The target was a transposase from Cyanobacteriota, or possibly a single domain of it.

Target sequence: MYNHGFRSVYRLNAHIVLVVKYRRKAINAEILNRLKEIITDTLQKWDCTLLEFNGEADHVHLLIDYKPDKPLSTLIGNIKTVSSRLIPKEFPWLAKKYFDNKPYFWTGAYFVASCGGVTVEQLKNYVENL

Starting minibinder sequence: GSEEIKELVKDMFQIMVKAIELEIKRKVAAGILKKGDVFYFEFTNVVESEEDAKASEKQLRKAEKRFKKFLKSYGMKLKFEAKIPMAQ

All structures and binding outcomes described here were predicted by computation, not measured.

The Ala19Leu variant scored about level with the starting design, which served as the reference. Position 19 lay in the binder's first helix, where alanine only grazed target His15 and His61, and the larger leucine did no more. Elsewhere, binder Glu4 and Ile5 reached target Arg23 and binder Phe43 met target Phe111, while binder Met16 drew away from target Val17. These shifts brought no net benefit, and alanine was kept.

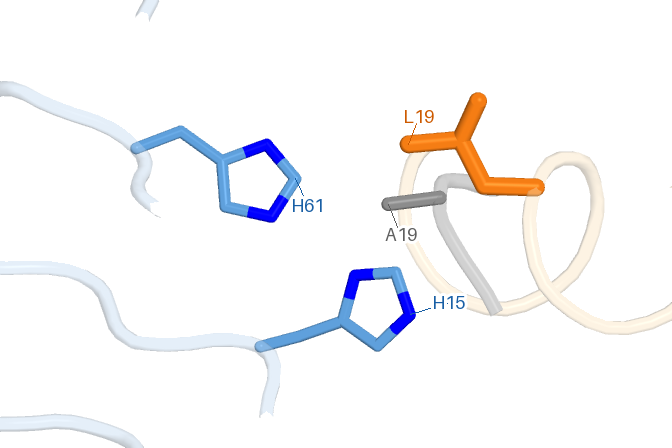
Ala19Leu beside target His15 and His61, with the old side chain in gray, the new one in orange and the target's residues in blue. Each close-up shows one of several predicted models, with close polar atoms joined by dashes; only those that persist from model to model count as bonds in the text.

Met16Leu was predicted to strengthen binding. From the first helix, the methionine had rested against target His15, Val17, Phe111 and Val112, a largely nonpolar patch on the target's strands. Leucine kept all of these partners except Val112, so the gain did not come from a wider reach. Leucine is similarly hydrophobic but has fewer rotatable bonds and sits well in helices, so it may have filled the site at a lower cost in flexibility. This variant became the reference.

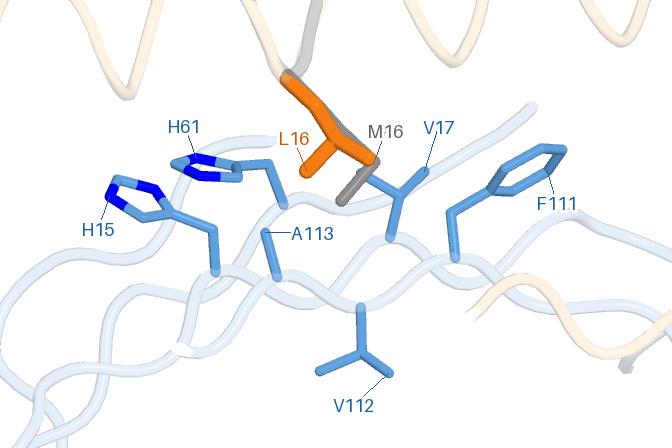
Met16Leu among target His15, Val17, His61, Phe111, Val112 and Ala113.

Leu33Ser scored far below the reference. The leucine, in the loop between the binder's first helix and first strand, had lain against target Gly117. With serine there, the binder could not be placed reliably on the target, so no new contacts could be read. A small polar side chain may have deprived the loop of hydrophobic support, though this remained a guess. Leu33 was retained.

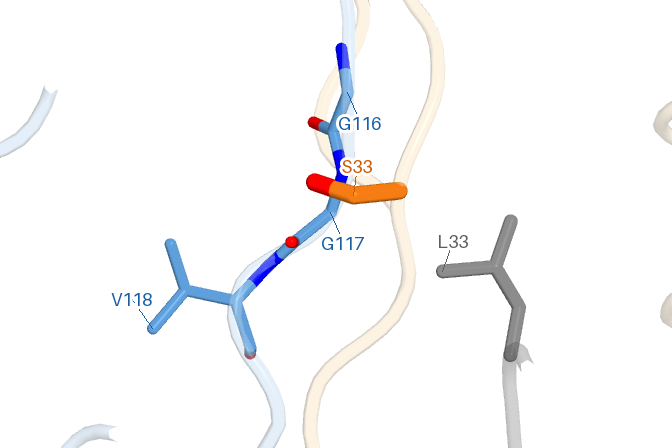
Leu33Ser overlaid on the pose of the reference, near target Gly116, Gly117 and Val118.

The calculation favored Tyr40Pro, in the binder's first strand. Tyrosine had leaned on target Phe6 while its backbone formed a hydrogen bond with that of target Gly116. Proline gave up Phe6 and settled against Gly116, keeping the hydrogen bond, presumably through its carbonyl since it has no amide hydrogen. Binder Glu23 also gained contact with target Cys115, whereas binder Leu33 left target Gly117 and binder Val38 lost a backbone hydrogen bond to target Val118.

Proline often disrupts strands, but near the start of this one its ring may have fixed a backbone shape that suited the target's glycine-rich loop. The result also suggested that binder Leu33 had mattered for something other than touching target Gly117. The swap joined Met16Leu in the reference.

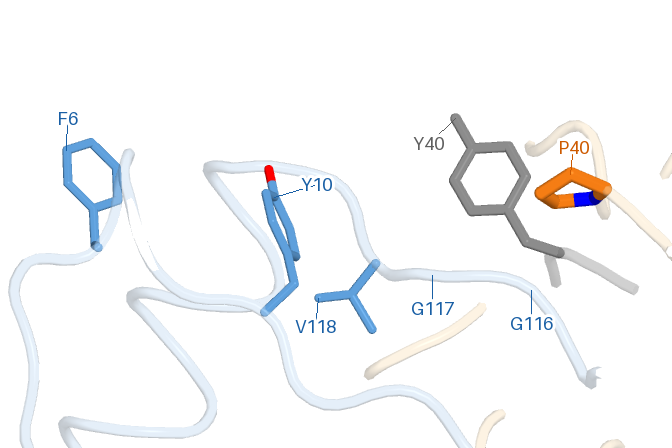
Tyr40Pro with target Phe6, Tyr10, Gly116, Gly117 and Val118.

Asp11Asn was predicted to weaken binding severely. The aspartate, in the first helix, had lain against target Arg23 and formed a salt bridge with it, whereas asparagine made no lasting contact with the target. The losses spread along the helix, as binder Ile15, Leu16 and Glu23 parted from target His59, Phe111 and Cys115, respectively. Because asparagine is nearly the same size as aspartate but neutral, the negative charge was probably what held this part of the helix in place. The swap was dropped.

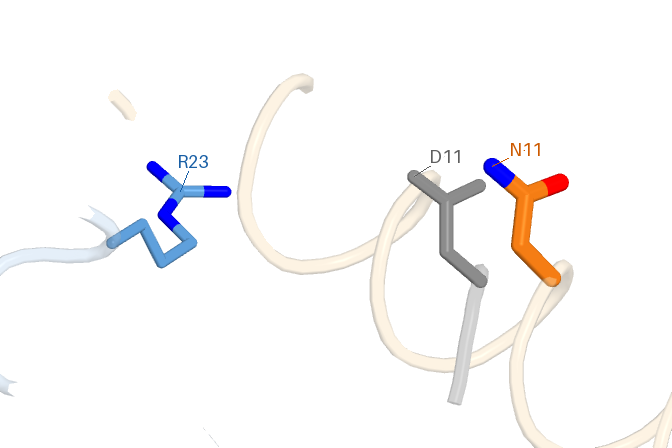
Asp11Asn next to target Arg23.

Phe41Ile scored above the reference. In the first strand, phenylalanine had pressed against target Ala113, while isoleucine only brushed target Ser114 and Cys115. Binder Glu23 lost its contact with target Cys115, and binder Asn45 lost a hydrogen bond to the backbone of target Tyr110. The contacts therefore did not explain the gain. One possibility was that the β-branched isoleucine, which is well suited to strands, steadied the binder's own fold. Ile41 was carried forward.

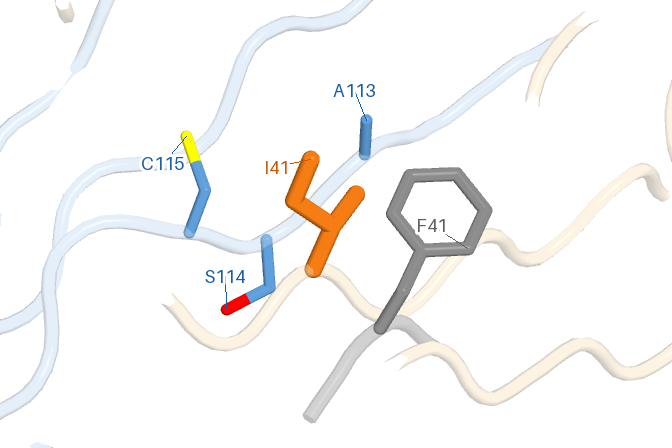
Phe41Ile alongside target Ala113, Ser114 and Cys115.

Farther along the same strand, Val46Ser was predicted to be tolerated, with no clear gain or loss. Serine, like valine, lay against target Tyr110 and shared a backbone hydrogen bond with it. The position appeared to contribute mainly through strand pairing, which a small polar residue could supply as well as a nonpolar one. The reference kept its valine.

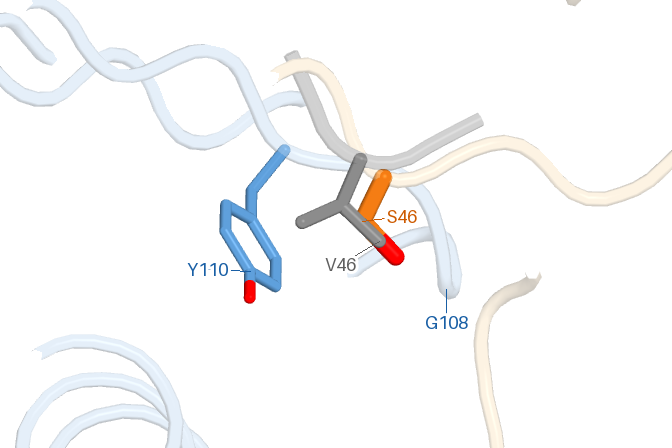
Val46Ser near target Gly108 and Tyr110.

Phe39Val was predicted to be advantageous. The aromatic ring, early in the first strand, had covered target Cys115 and Gly116, and valine made only glancing contact with Cys115. The new contacts appeared on the binder's helix, where Leu8 reached target Phe111 and Leu16 reached target Val112 and Ala113. Removing bulk from the strand may have let the helix sit more closely on the target's nonpolar patch. The variant became the reference, which now held Leu16, Val39, Pro40 and Ile41.

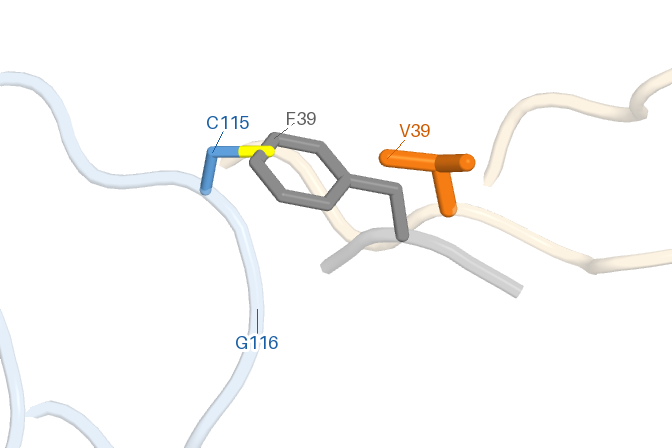
Phe39Val beside target Cys115 and Gly116.

Ile20Val left predicted binding essentially unchanged. Isoleucine had extended from the first helix across target Ala113, Ser114 and Cys115, and valine, shorter by one carbon, touched only Cys115. The extra reach seemed to be worth little so long as a nonpolar side chain remained. Ile20 stayed in the reference.

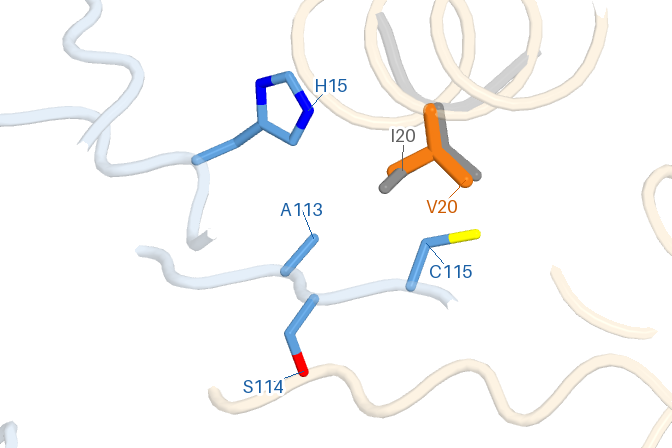
Ile20Val with target His15, Ala113, Ser114 and Cys115.

Glu23Phe was disfavored by the calculation. In the reference, this first-helix glutamate formed a hydrogen bond with target His15. Phenylalanine could not make that bond and lay against target Asn13 and Cys115 instead. Binder Leu8, Leu16 and Ile20 also lost touch with target Phe111, Val112 and Ser114, respectively. The ring's new contacts apparently did not make up for the missing polar bond, and its bulk may have nudged the helix out of position. It was not adopted.

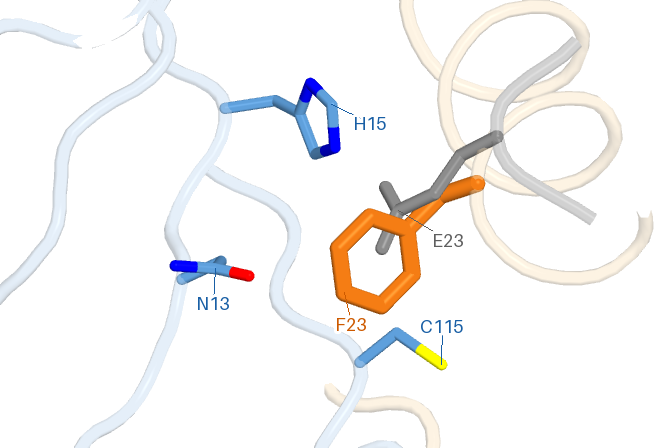
Glu23Phe among target Asn13, His15 and Cys115.

Lys79Pro, in the binder's second strand, was predicted to be damaging. Neither residue made persistent contact with the target, yet the interface shifted. Binder Asn45 moved its hydrogen bond from the backbone of target Tyr110 to that of Val112, binder Lys27 lost its bond to the backbone of target Cys115, and binder Leu8 left target Phe111. Proline removes a backbone hydrogen-bond donor and restricts the chain, so it may have distorted the binder's sheet and acted from a distance. Lysine was kept.

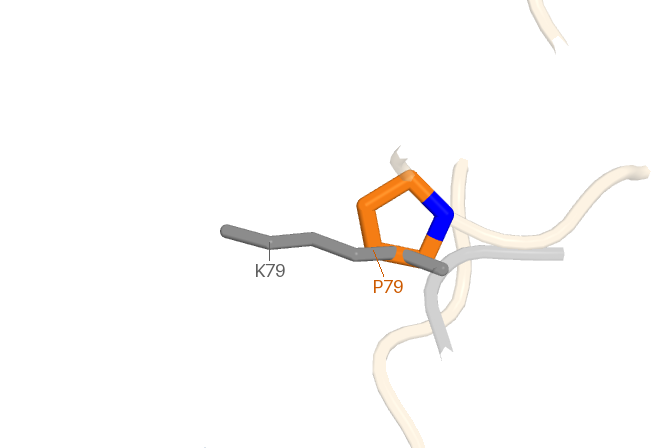
Lys79Pro, with no target residue near enough to be drawn.

Glu81Val scored neither clearly above nor clearly below the reference. This position also belonged to the second strand, and neither glutamate nor valine engaged the target steadily. A contact appeared between binder Asp37 and target Thr119 without evident benefit. The side chain seemed to matter little to the interface, and the reference was unchanged.

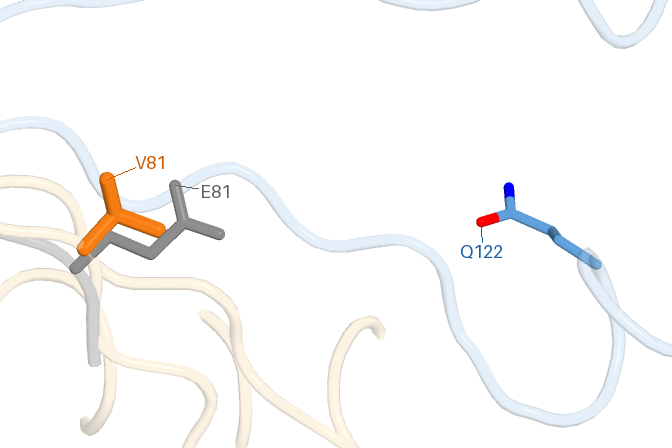
Glu81Val with target Gln122.

Glu42Thr was neither favored nor disfavored by the calculation. Glutamate, in the first strand, had paired through its backbone with the backbone of target Ser114, and threonine did the same. A main-chain hydrogen bond does not require a long or charged side chain, which probably explained why the exchange made little difference. Glu42 remained.

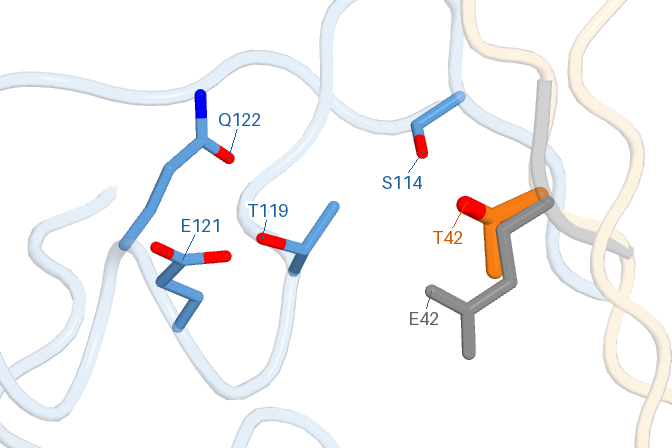
Glu42Thr near target Ser114, Thr119, Glu121 and Gln122.

Glu23Asp scored on a par with the reference. Although shorter, aspartate preserved the hydrogen bond from the first helix to target His15 and also rested against that residue. Set beside the phenylalanine variant, this suggested that the position called for a modestly sized hydrogen-bonding partner for the histidine, and that either carboxylate would serve. With no advantage to the swap, glutamate was retained.

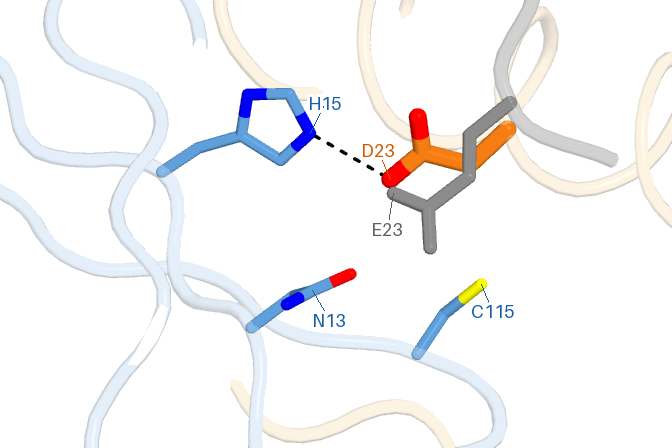
Glu23Asp beside target Asn13, His15 and Cys115.

Arg26Asn was predicted to be roughly neutral. Arginine had reached from the first helix to form a salt bridge with target Glu52, and asparagine held no stable contact with the target. The contrast with Asp11Asn suggested that two salt bridges in one model could differ greatly in worth. This one may have gained little once the costs of shedding water and ordering a long side chain were paid. The reference kept Arg26.

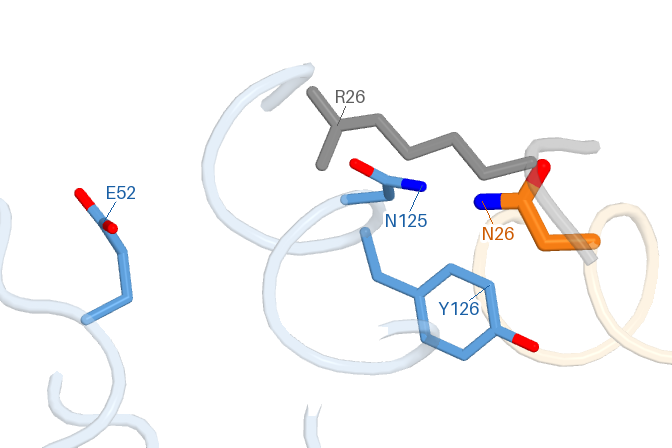
Arg26Asn with target Glu52, Asn125 and Tyr126.

Glu42His made no appreciable difference to predicted binding. Histidine maintained the first strand's backbone hydrogen bond with target Ser114, just as glutamate and threonine had. An acid, a small alcohol and an aromatic ring had thus performed alike, supporting the view that the main chain did the work here. The swap was not carried forward.

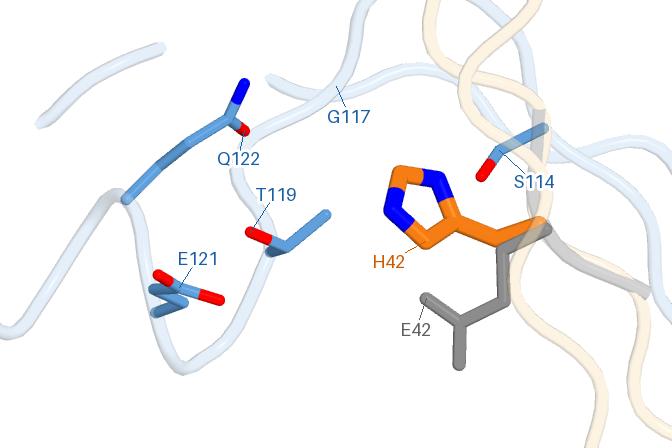
Glu42His near target Ser114, Gly117, Thr119, Glu121 and Gln122.

The best design overall was Met16Leu+Phe39Val+Tyr40Pro+Phe41Ile. It scored far above the starting design, and its interface was modelled with confidence.

Final sequence: GSEEIKELVKDMFQILVKAIELEIKRKVAAGILKKGDVVPIEFTNVVESEEDAKASEKQLRKAEKRFKKFLKSYGMKLKFEAKIPMAQ

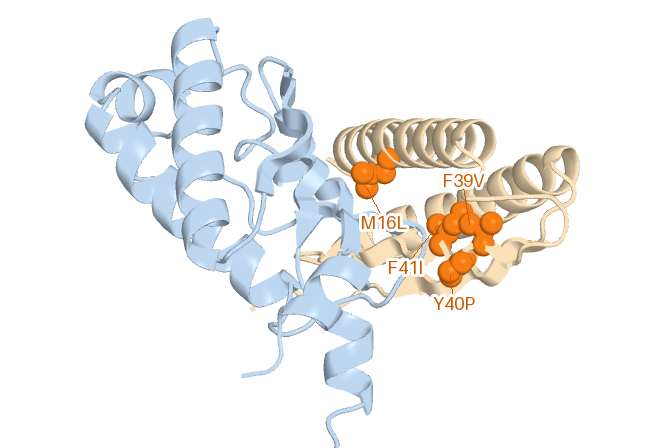
The whole final complex, with the target in pale blue, the binder in pale orange and the side chains of Met16Leu+Phe39Val+Tyr40Pro+Phe41Ile as orange spheres.

Taken together, the predictions favored a binder that laid a hydrophobic helix face over the target's sheet and paired a strand alongside it. On the helix, binder Leu8, Val9, Met12, Phe13 and Leu16 gathered around target Phe111, while binder Ile15 met target His59 and His61. Of these, only position 16 was varied, and leucine was preferred to methionine. The calculation also favored a negative charge at binder position 11, facing target Arg23, and glutamate or aspartate at position 23, facing target His15. Isoleucine and valine both served at binder position 20, and the salt bridge from position 26 was dispensable.

On the strand, binder positions 40, 42, 44 and 46 formed backbone hydrogen bonds with target Gly116, Ser114, Val112 and Tyr110, and the side chains tried at 42 and 46 were interchangeable. At binder positions 39 to 41, compact valine, proline and isoleucine were each preferred to an aromatic residue. The binder changes that the predictions argued against were neutralizing Asp11, replacing the loop's Leu33 with serine, putting a bulky nonpolar ring at position 23 and introducing proline into the second strand at position 79.